Biochemist: The target is a TfoX N-terminal domain-containing protein from the TACK group.

Target sequence: MIIPRPDEKSKEFFKSLLPDEPRVTIRPMFGNISAFVNGNMFAGLFGNDLFERLSEESREELLEKEGASLLEPMKGRPMKEYVVIPKAWRRQHETARTWVIRSLDWTSELPPKKKREQPHRLSNGKTRLLSGR

Starting minibinder: EEFLEFLEQFNLDFLEDEDLSDEDELMLFMFFEQMVQKLKKMKENGVSDEEFKEEMEDWFEEMVEEDGYDGDEIEIFRKFFESFLEAVLKQQ

Backbone model:
């Protein structure tokens, strides 16, 4: 089943949870939106569901709460590292923010992904990859 | 329905062959969903195989050009896209 794009209310909520830090970047992701630290995704929207990357212990703790679930883009294939927060947390901003910070802190300890400069656009609008490293 | 089952199985097969991280799988799934949307729109319009191929290739270049993905991300998307296009054209 095709997942609807996040609405503006969900995007505003998600952005409101993110700390204003230079290490945090936000990227569009094919109509969705996600946040990264050191090149590693730690949280985002999948449709109107907010997901977070967490340690195994934190995932187990979160999954005990009513309304939390593993992110499962393909039925029968839940992801190992990402948990969807309860929808009720839309009304519990401090709780939601605490868990986003936990996600950020955990993910920031992972090996950084090497990031290149963004591909340069050619004058005709085409993207040119930097292949001669 | 049979076509959707084909697409889902194709996606599963690709994911099992490529040993991707959860992050890359999620990105690829989001990309896959956009491709399915494009395919549905084209099927509603009844395009020829030649028009289909051209339109999908143009769509792919637009998708990767506009969003500022890095070279490693584009290579995964391109490999998936090329395999996908070949499989869909063969299905017809």
């Amino acid at each position: 089943m095709i997942i609807p794009r996040p609405d503006e209310k969900s995007k505003e909520f998600f952005k409101s949870l993110l700390p204003d830090e230079p290490r945090v970047t936000i990227r569009p992701m094919f109509g969705n939106i996600s946040a990264f630290v050191n090149g590693n995704m730690f949280a985002g929207l999948f449709g109107n569901d907010l997901f977070e990357r967490l340690s195994e212990e934190s995932r187990e703790e979160l999954l005990e709460k009513e309304g939390a679930s593993l992110l499962e883009p393909m039925k029968g294939r839940p992801m190992k590292e990402y948990v969807v927060i309860p929808k009720a947390w839309r009304r519990q901003h401090e709780t939601a923010r605490t868990w986003v910070i936990r996600s950020l802190d955990w993910t920031s300890e992972l090996p950084p992904k090497k990031k290149r400069e963004q591909p340069h656009r050619l004058s005709n609008g085409k993207t040119r990859l930097l292949s001669g490293r | 329905e049979e076509f959707l089952e084909f697409l889902e199985q194709f996606n599963l097969d690709f994911l099992e062959d490529e040993d991707l991280s959860d992050e890359d799988e999620l990105m690829l799934f989001m990309f896959f969903e956009q491709m399915v949307q494009k395919l549905k729109k084209m099927k509603e319009n009844g395009v020829s195989d030649e028009e289909f191929k051209e339109e999908m290739e143009d769509w792919f270049e637009e998708m990767v050009e506009e969003d500022g993905y890095d070279g490693d991300e584009i290579e995964i998307f391109r490999k998936f896209f090329e395999s996908f296009l070949e499989a869909v054209l063969k299905q017809q």

Structural biologist: The structures and binding effects are computed rather than measured, and may be mistaken.

Biochemist: What happens to binding when the binder takes glutamine 34 to glutamate, aspartate 67 to asparagine and glycine 68 to aspartate?

Structural biologist: It is predicted to stay put, so the starting design remains the current lead. Glu34 still rests against the target's Phe30, trading a hydrogen bond to its backbone for contact with target Ile3. Asn67 adds a backbone hydrogen bond to target Arg27. Gains and losses may cancel.

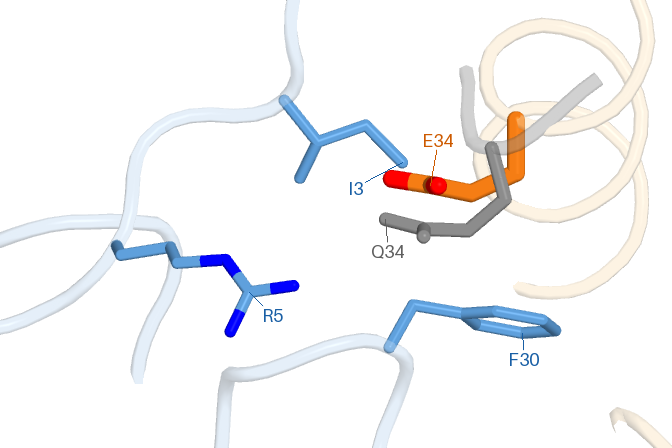
Glutamine 34 to glutamate, with the old side chain gray, the new one orange, and target Ile3, Arg5 and Phe30 blue. Here and below, any dashes link polar atoms that lie close in one sampled model; some don't hold up in repeat predictions, and the text doesn't count them.

Biochemist: Which way does affinity shift with glutamate 23 to tyrosine, methionine 30 to phenylalanine, glutamine 34 to tyrosine and valine 36 to tyrosine?

Structural biologist: Downward, in the prediction. Glu23 forms salt bridges with the target's Arg53 and Lys113 and a hydrogen bond to its Met41 backbone. Tyr23 instead lies against target Met29 and Phe36, and the binder shifts. Lost charge pairing or added bulk could be responsible.

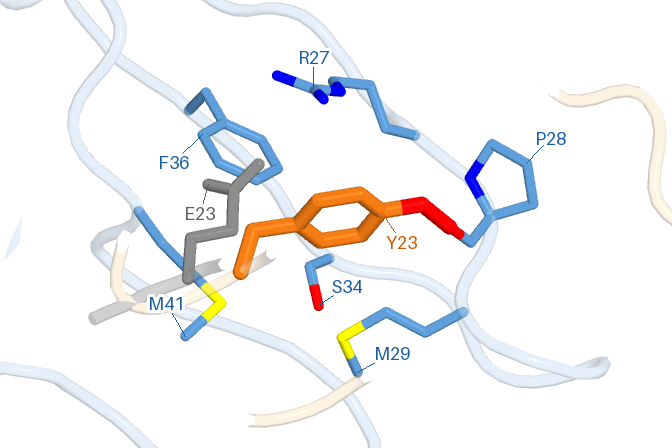
Glutamate 23 to tyrosine near target Met29, Phe36 and Met41, with the old binder overlaid on the new pose.

Biochemist: Are glutamate 25 to arginine, glutamate 66 to aspartate and glycine 68 to threonine beneficial?

Structural biologist: No, they are predicted to be inconsequential. Position 25 gives up its salt bridge to target Arg77, while Thr68 gains a backbone hydrogen bond to target Arg27. That bridge seems dispensable.

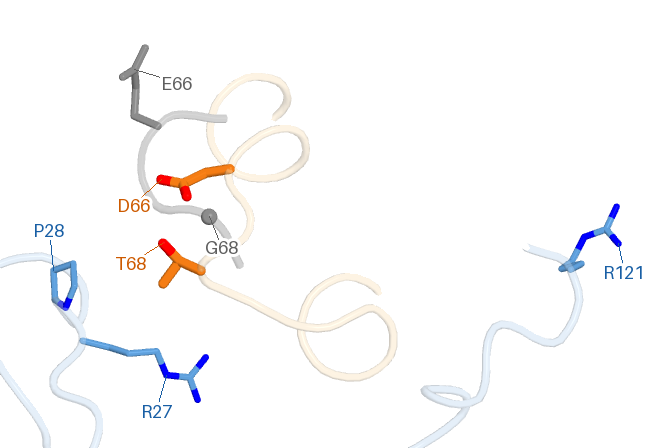
Glycine 68 to threonine and glutamate 66 to aspartate, with target Arg27, Pro28 and Arg121.

Biochemist: Do glutamate 23 to alanine, phenylalanine 31 to aspartate, glutamate 33 to glutamine and isoleucine 74 to valine make a stronger binder?

Structural biologist: No, a far weaker one is predicted, and it cannot be placed reliably on the target. Alanine cannot form Glu23's salt bridges, and aspartate puts a charge where Phe31 meets the target's nonpolar Phe30. Either could be costly.

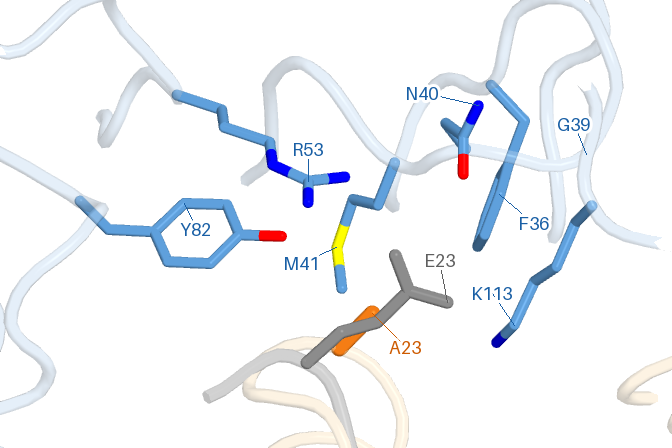
Glutamate 23 to alanine, with target Met41, Arg53 and Lys113.

Biochemist: Is the target bound less tightly after aspartate 24 to asparagine, phenylalanine 29 to leucine and glutamate 66 to lysine?

Structural biologist: No, about equally tightly, as modelled. Leu29 keeps the nonpolar contacts with the target's Pro73 and Met74, though not its Phe46. Losing Asp24's salt bridge to target Lys113 appears tolerable.

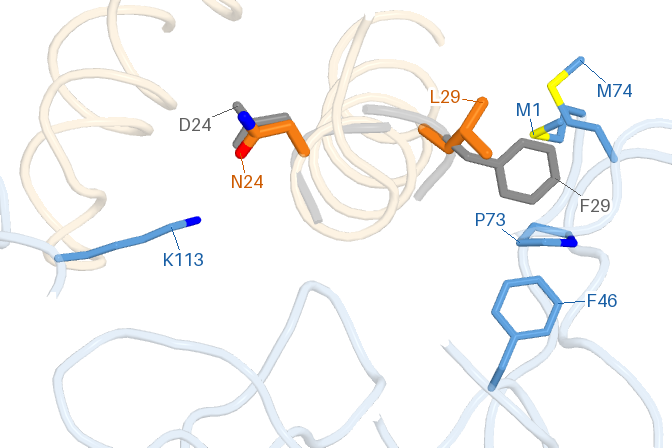
Phenylalanine 29 to leucine and aspartate 24 to asparagine, with target Phe46, Pro73, Met74 and Lys113.

Biochemist: Are leucine 12 to phenylalanine, glutamate 33 to valine and glutamine 34 to valine bad news?

Structural biologist: Neither good nor bad for predicted binding. Phe12 keeps the contact with target Met74. Val33 settles against the target's first three residues, perhaps offsetting position 34's lost hydrogen bond to target Phe30.

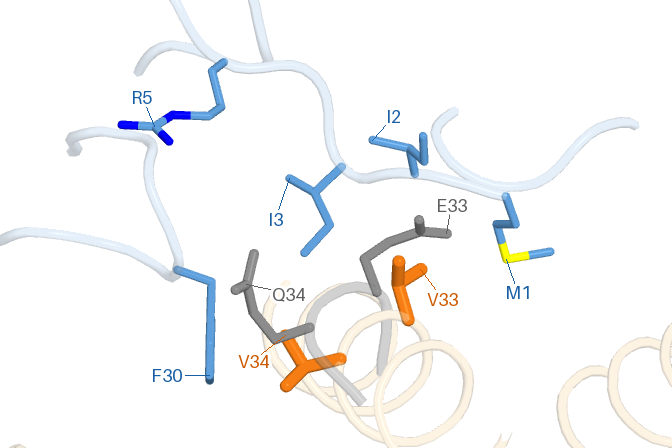
Glutamate 33 to valine and glutamine 34 to valine, with target Met1, Ile2, Ile3 and Phe30.

Biochemist: What happens with aspartate 24 to serine, glutamate 25 to tryptophan, glutamine 37 to asparagine and glycine 71 to aspartate?

Structural biologist: Binding is expected to go down. Positions 24 and 25 lose their salt bridges to target Lys113 and Arg77, and the shorter Asn37 hardly reaches target Ile2. Both bridges also vanish harmlessly in the Arg25 variant, so their loss alone doesn't explain this.

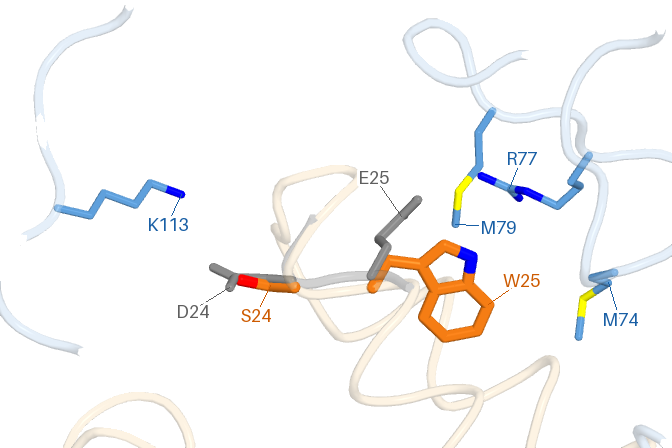
Glutamate 25 to tryptophan and aspartate 24 to serine, with target Arg77, Met79 and Lys113.

Biochemist: Predict the direction for asparagine 11 to serine, glutamate 23 to tyrosine and glutamate 73 to arginine.

Structural biologist: Downward; computed affinity drops, and the binding arrangement is uncertain. Glu23 is gone again, and Glu73, which pairs with target Arg27, has its charge reversed. Removing two acids probably suits this basic surface poorly.

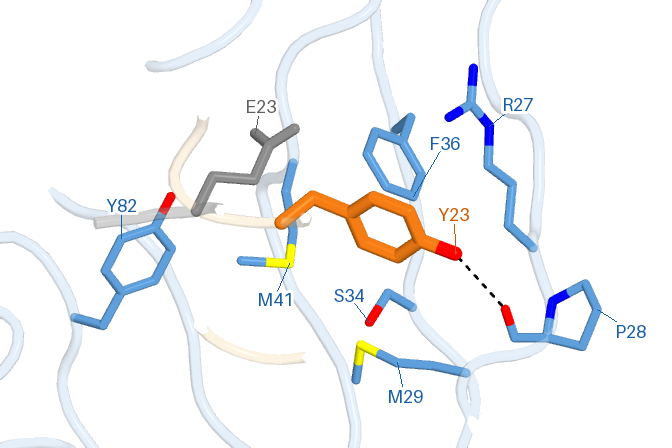
Glutamate 23 to tyrosine, with target Arg27, Met29, Phe36 and Met41.

Biochemist: Can leucine 15 to glutamate, aspartate 24 to alanine and glycine 71 to glutamine be regarded as beneficial?

Structural biologist: No, they are predicted to be detrimental. Leu15 leans on target Arg77, whereas Glu15 finds no lasting partner despite its complementary charge. Ala24 loses target Lys113. The binder's first helix also meets target Met74 through different residues, suggesting disturbed packing.

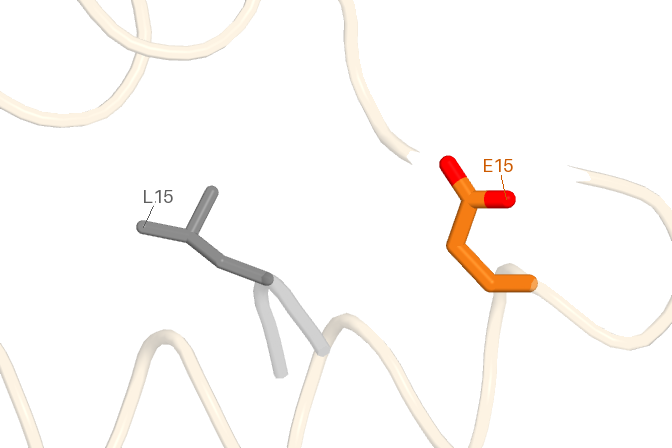
Leucine 15 to glutamate, with the old binder overlaid on the new pose and no target residue near enough to draw.

Biochemist: Is the variant with methionine 27 to lysine and phenylalanine 31 to leucine a stronger binder?

Structural biologist: Yes, it is predicted to be stronger and becomes the current lead. Lys27 keeps methionine's contacts with target Met29, Phe36 and Met41, presumably through its hydrocarbon stem, despite the target's positive Arg27 nearby. Leu31 still touches target Phe30. The binder's Leu26 and Met30 gain target Tyr82 and Phe51, respectively, so the helix may seat better, though neither mutation can be credited alone.

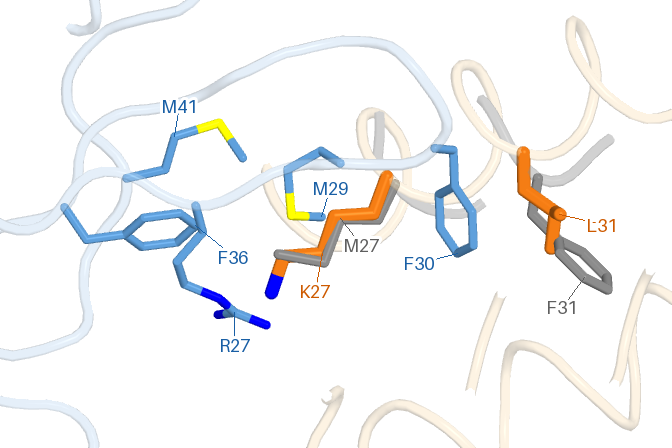
Methionine 27 to lysine and phenylalanine 31 to leucine, with target Met29, Phe30, Phe36 and Met41.

Biochemist: Is the target held less tightly after glutamate 33 to asparagine, methionine 63 to asparagine, glycine 68 to aspartate and aspartate 70 to threonine?

Structural biologist: No, more tightly in the prediction, and all four join the current lead. Asn33 preserves a hydrogen bond to the target's Ile3 backbone. Asp68 gains a backbone hydrogen bond to target Arg27, and the binder's Val64 meets target Phe30 as position 63 withdraws. The loop may fit better, but Asp68 also appears in the neutral first variant.

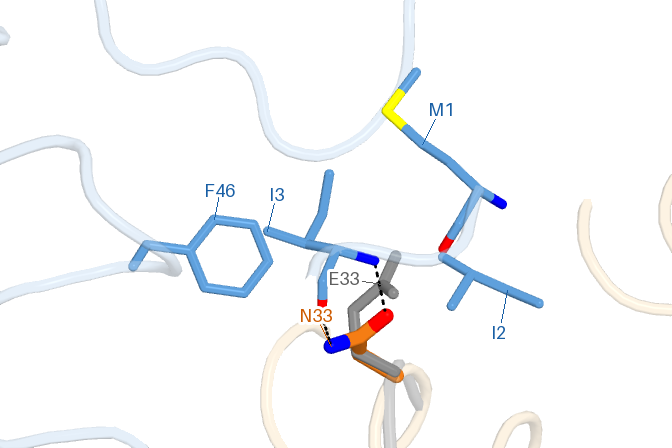
Glutamate 33 to asparagine, with target Ile2, Ile3 and Phe46.

Biochemist: Are leucine 4 to lysine, glutamate 23 to methionine and methionine 30 to leucine bad news?

Structural biologist: Yes, very bad for predicted binding, and no dependable complex emerges. Methionine cannot supply Glu23's charge, and branched leucine may fit less well than flexible Met30 among the target's Phe30, Phe46 and Phe51.

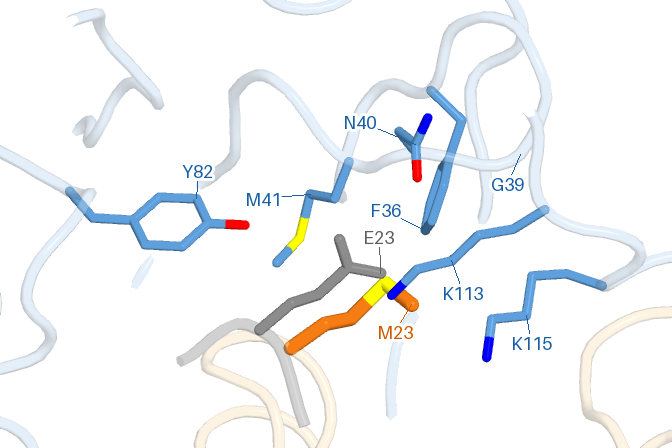
Glutamate 23 to methionine, with target Asn40, Met41 and Lys113.

Biochemist: What happens with leucine 12 to tyrosine, lysine 27 to tyrosine and glutamate 73 to leucine?

Structural biologist: Modelled binding falls sharply. Tyr27 loses lysine's contacts with target Phe36 and Met41, Leu73 cannot pair with target Arg27, and the binder moves. An awkward ring and a missing charge are both plausible causes.

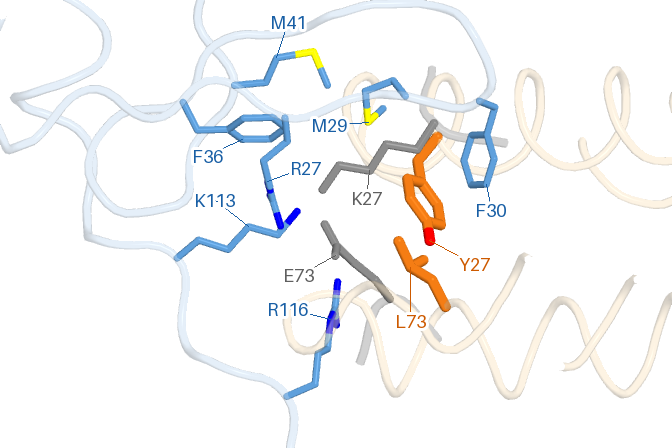
Lysine 27 to tyrosine and glutamate 73 to leucine, with target Arg27, Met29, Phe36 and Met41.

Biochemist: Which way do leucine 4 to methionine, glutamate 8 to aspartate, phenylalanine 29 to arginine and threonine 70 to arginine move affinity?

Structural biologist: Downward, as computed. The shorter Asp8 loses a hydrogen bond to the target's Met1 backbone. Arg29 gains one to the target's Pro73 backbone but brings charge into a nonpolar patch, and Arg70 sits near target Lys113, where repulsion may hurt.

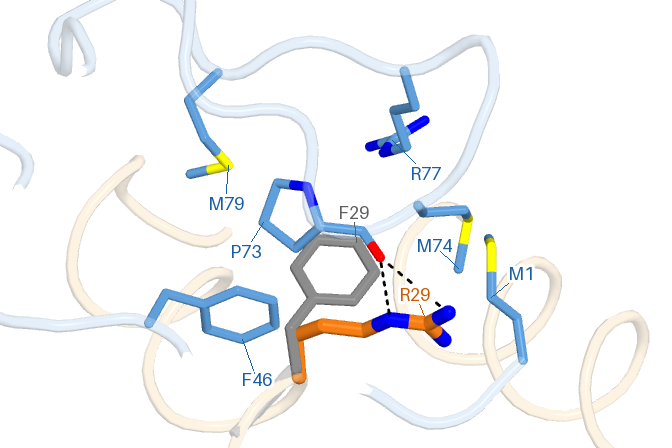
Phenylalanine 29 to arginine, with target Pro73, Met74 and Met79.

Biochemist: Do tyrosine 69 to phenylalanine and glutamate 73 to isoleucine help engage the target?

Structural biologist: No, they are expected to weaken binding. Phe69 keeps target Phe30 but loses target Met29. The target's Arg27 loses both the salt bridge from binder Glu73 and the hydrogen bond from binder Asp68, which may loosen the loop's hold.

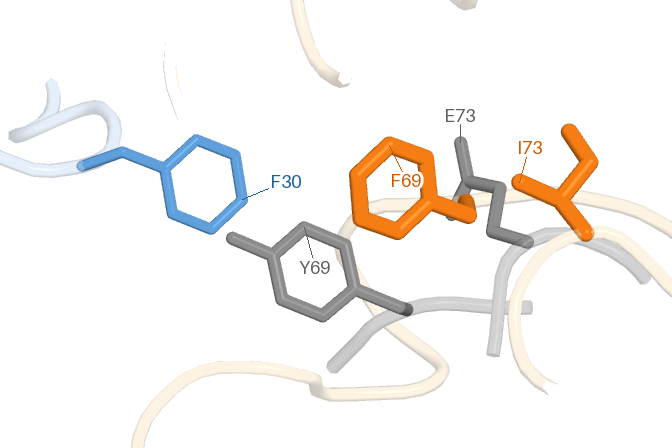
Tyrosine 69 to phenylalanine and glutamate 73 to isoleucine, with target Phe30 and the old binder overlaid on the new pose.

Biochemist: Do serine 21 to glutamine, glutamate 25 to tyrosine and valine 64 to leucine give a stronger binder?

Structural biologist: No, a much weaker one by prediction. Tyr25 exchanges the salt bridge to target Arg77 for contact with target Pro73 and Met79, and Leu64 leaves target Phe30. As with tryptophan, a ring at 25 may be unwelcome, but the contacts don't explain so large a drop.

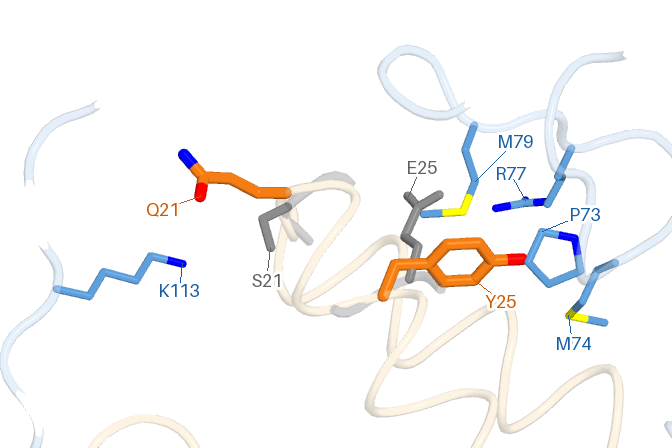
Glutamate 25 to tyrosine and serine 21 to glutamine, with target Pro73, Arg77, Met79 and Lys113.

Biochemist: Is binding looser after phenylalanine 29 to tyrosine, glutamine 34 to glutamate and glutamine 37 to methionine?

Structural biologist: No, it is predicted to be tighter, making this the current lead. Tyr29 keeps the ring's contacts, adds target Phe46 and forms a hydrogen bond to target Arg77. Glu34 pairs with target Arg5, while Met37 stays against target Ile2 but loses a hydrogen bond to target Ile3. The new polar links may help, though no variant isolates them.

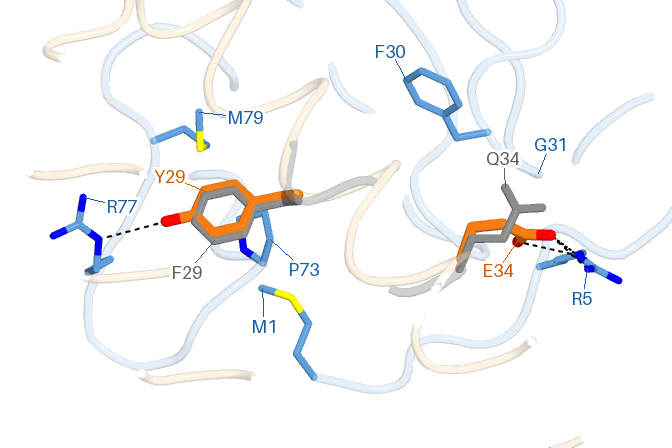
Phenylalanine 29 to tyrosine and glutamine 34 to glutamate, with target Arg5, Phe30, Pro73 and Arg77.

Biochemist: Are asparagine 11 to leucine and valine 64 to isoleucine bad news?

Structural biologist: Neither good nor bad in the prediction, so the current lead stands. Leu11 only grazes target Met74 and Ile64 loses target Phe30, suggesting that both original contacts are peripheral.

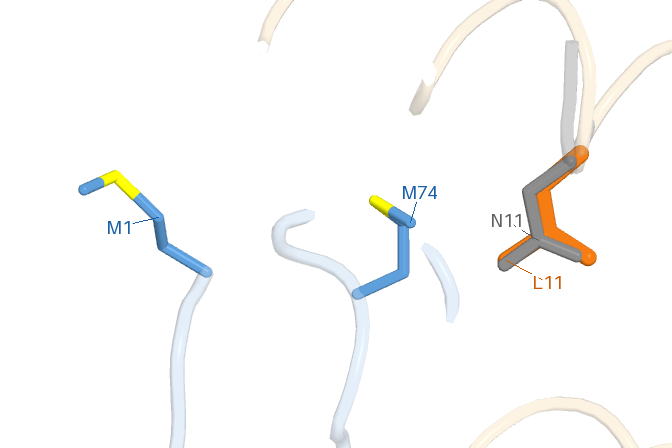
Asparagine 11 to leucine, with target Met1 and Met74.

Biochemist: Which design is best overall?

Structural biologist: The current lead, predicted to bind far better than the start, with a confidently modelled interface. It carries Lys27, Tyr29, Leu31, Asn33, Glu34, Met37, Asn63, Asp68 and Thr70.

Final sequence: EEFLEFLEQFNLDFLEDEDLSDEDELKLYMLFNEMVMKLKKMKENGVSDEEFKEEMEDWFEENVEEDDYTGDEIEIFRKFFESFLEAVLKQQ

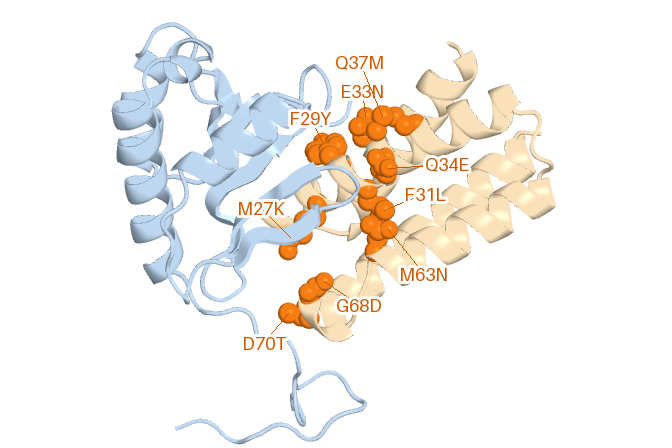
The final complex, with the target pale blue, the binder pale orange and the side chains that differ from the start as orange spheres.

Biochemist: What does this target want from a binder?

Structural biologist: The predictions favor a nonpolar face on the binder's second helix, with Leu26, Met30 and Leu31 covering the target's Phe30, Phe46, Phe51 and Tyr82. They also favor a long, flexible side chain at 27 and tyrosine at 29, which combines packing with a hydrogen bond.

Around that face, they favor acids opposite the target's basic residues: Glu23 for Arg53 and Lys113, Glu73 for Arg27 or Lys113, and perhaps Glu34 for Arg5. The binder's Asn33 and Met37 engage the target's N-terminal stretch.

Every variant replacing Glu23, Met30 or Glu73 is predicted to bind worse, as are those with an aromatic ring at 25 or 27 or a charge at 15, 29 or 31. Those mutations always come with others, so individual blame is uncertain, but the predictions favor avoiding them.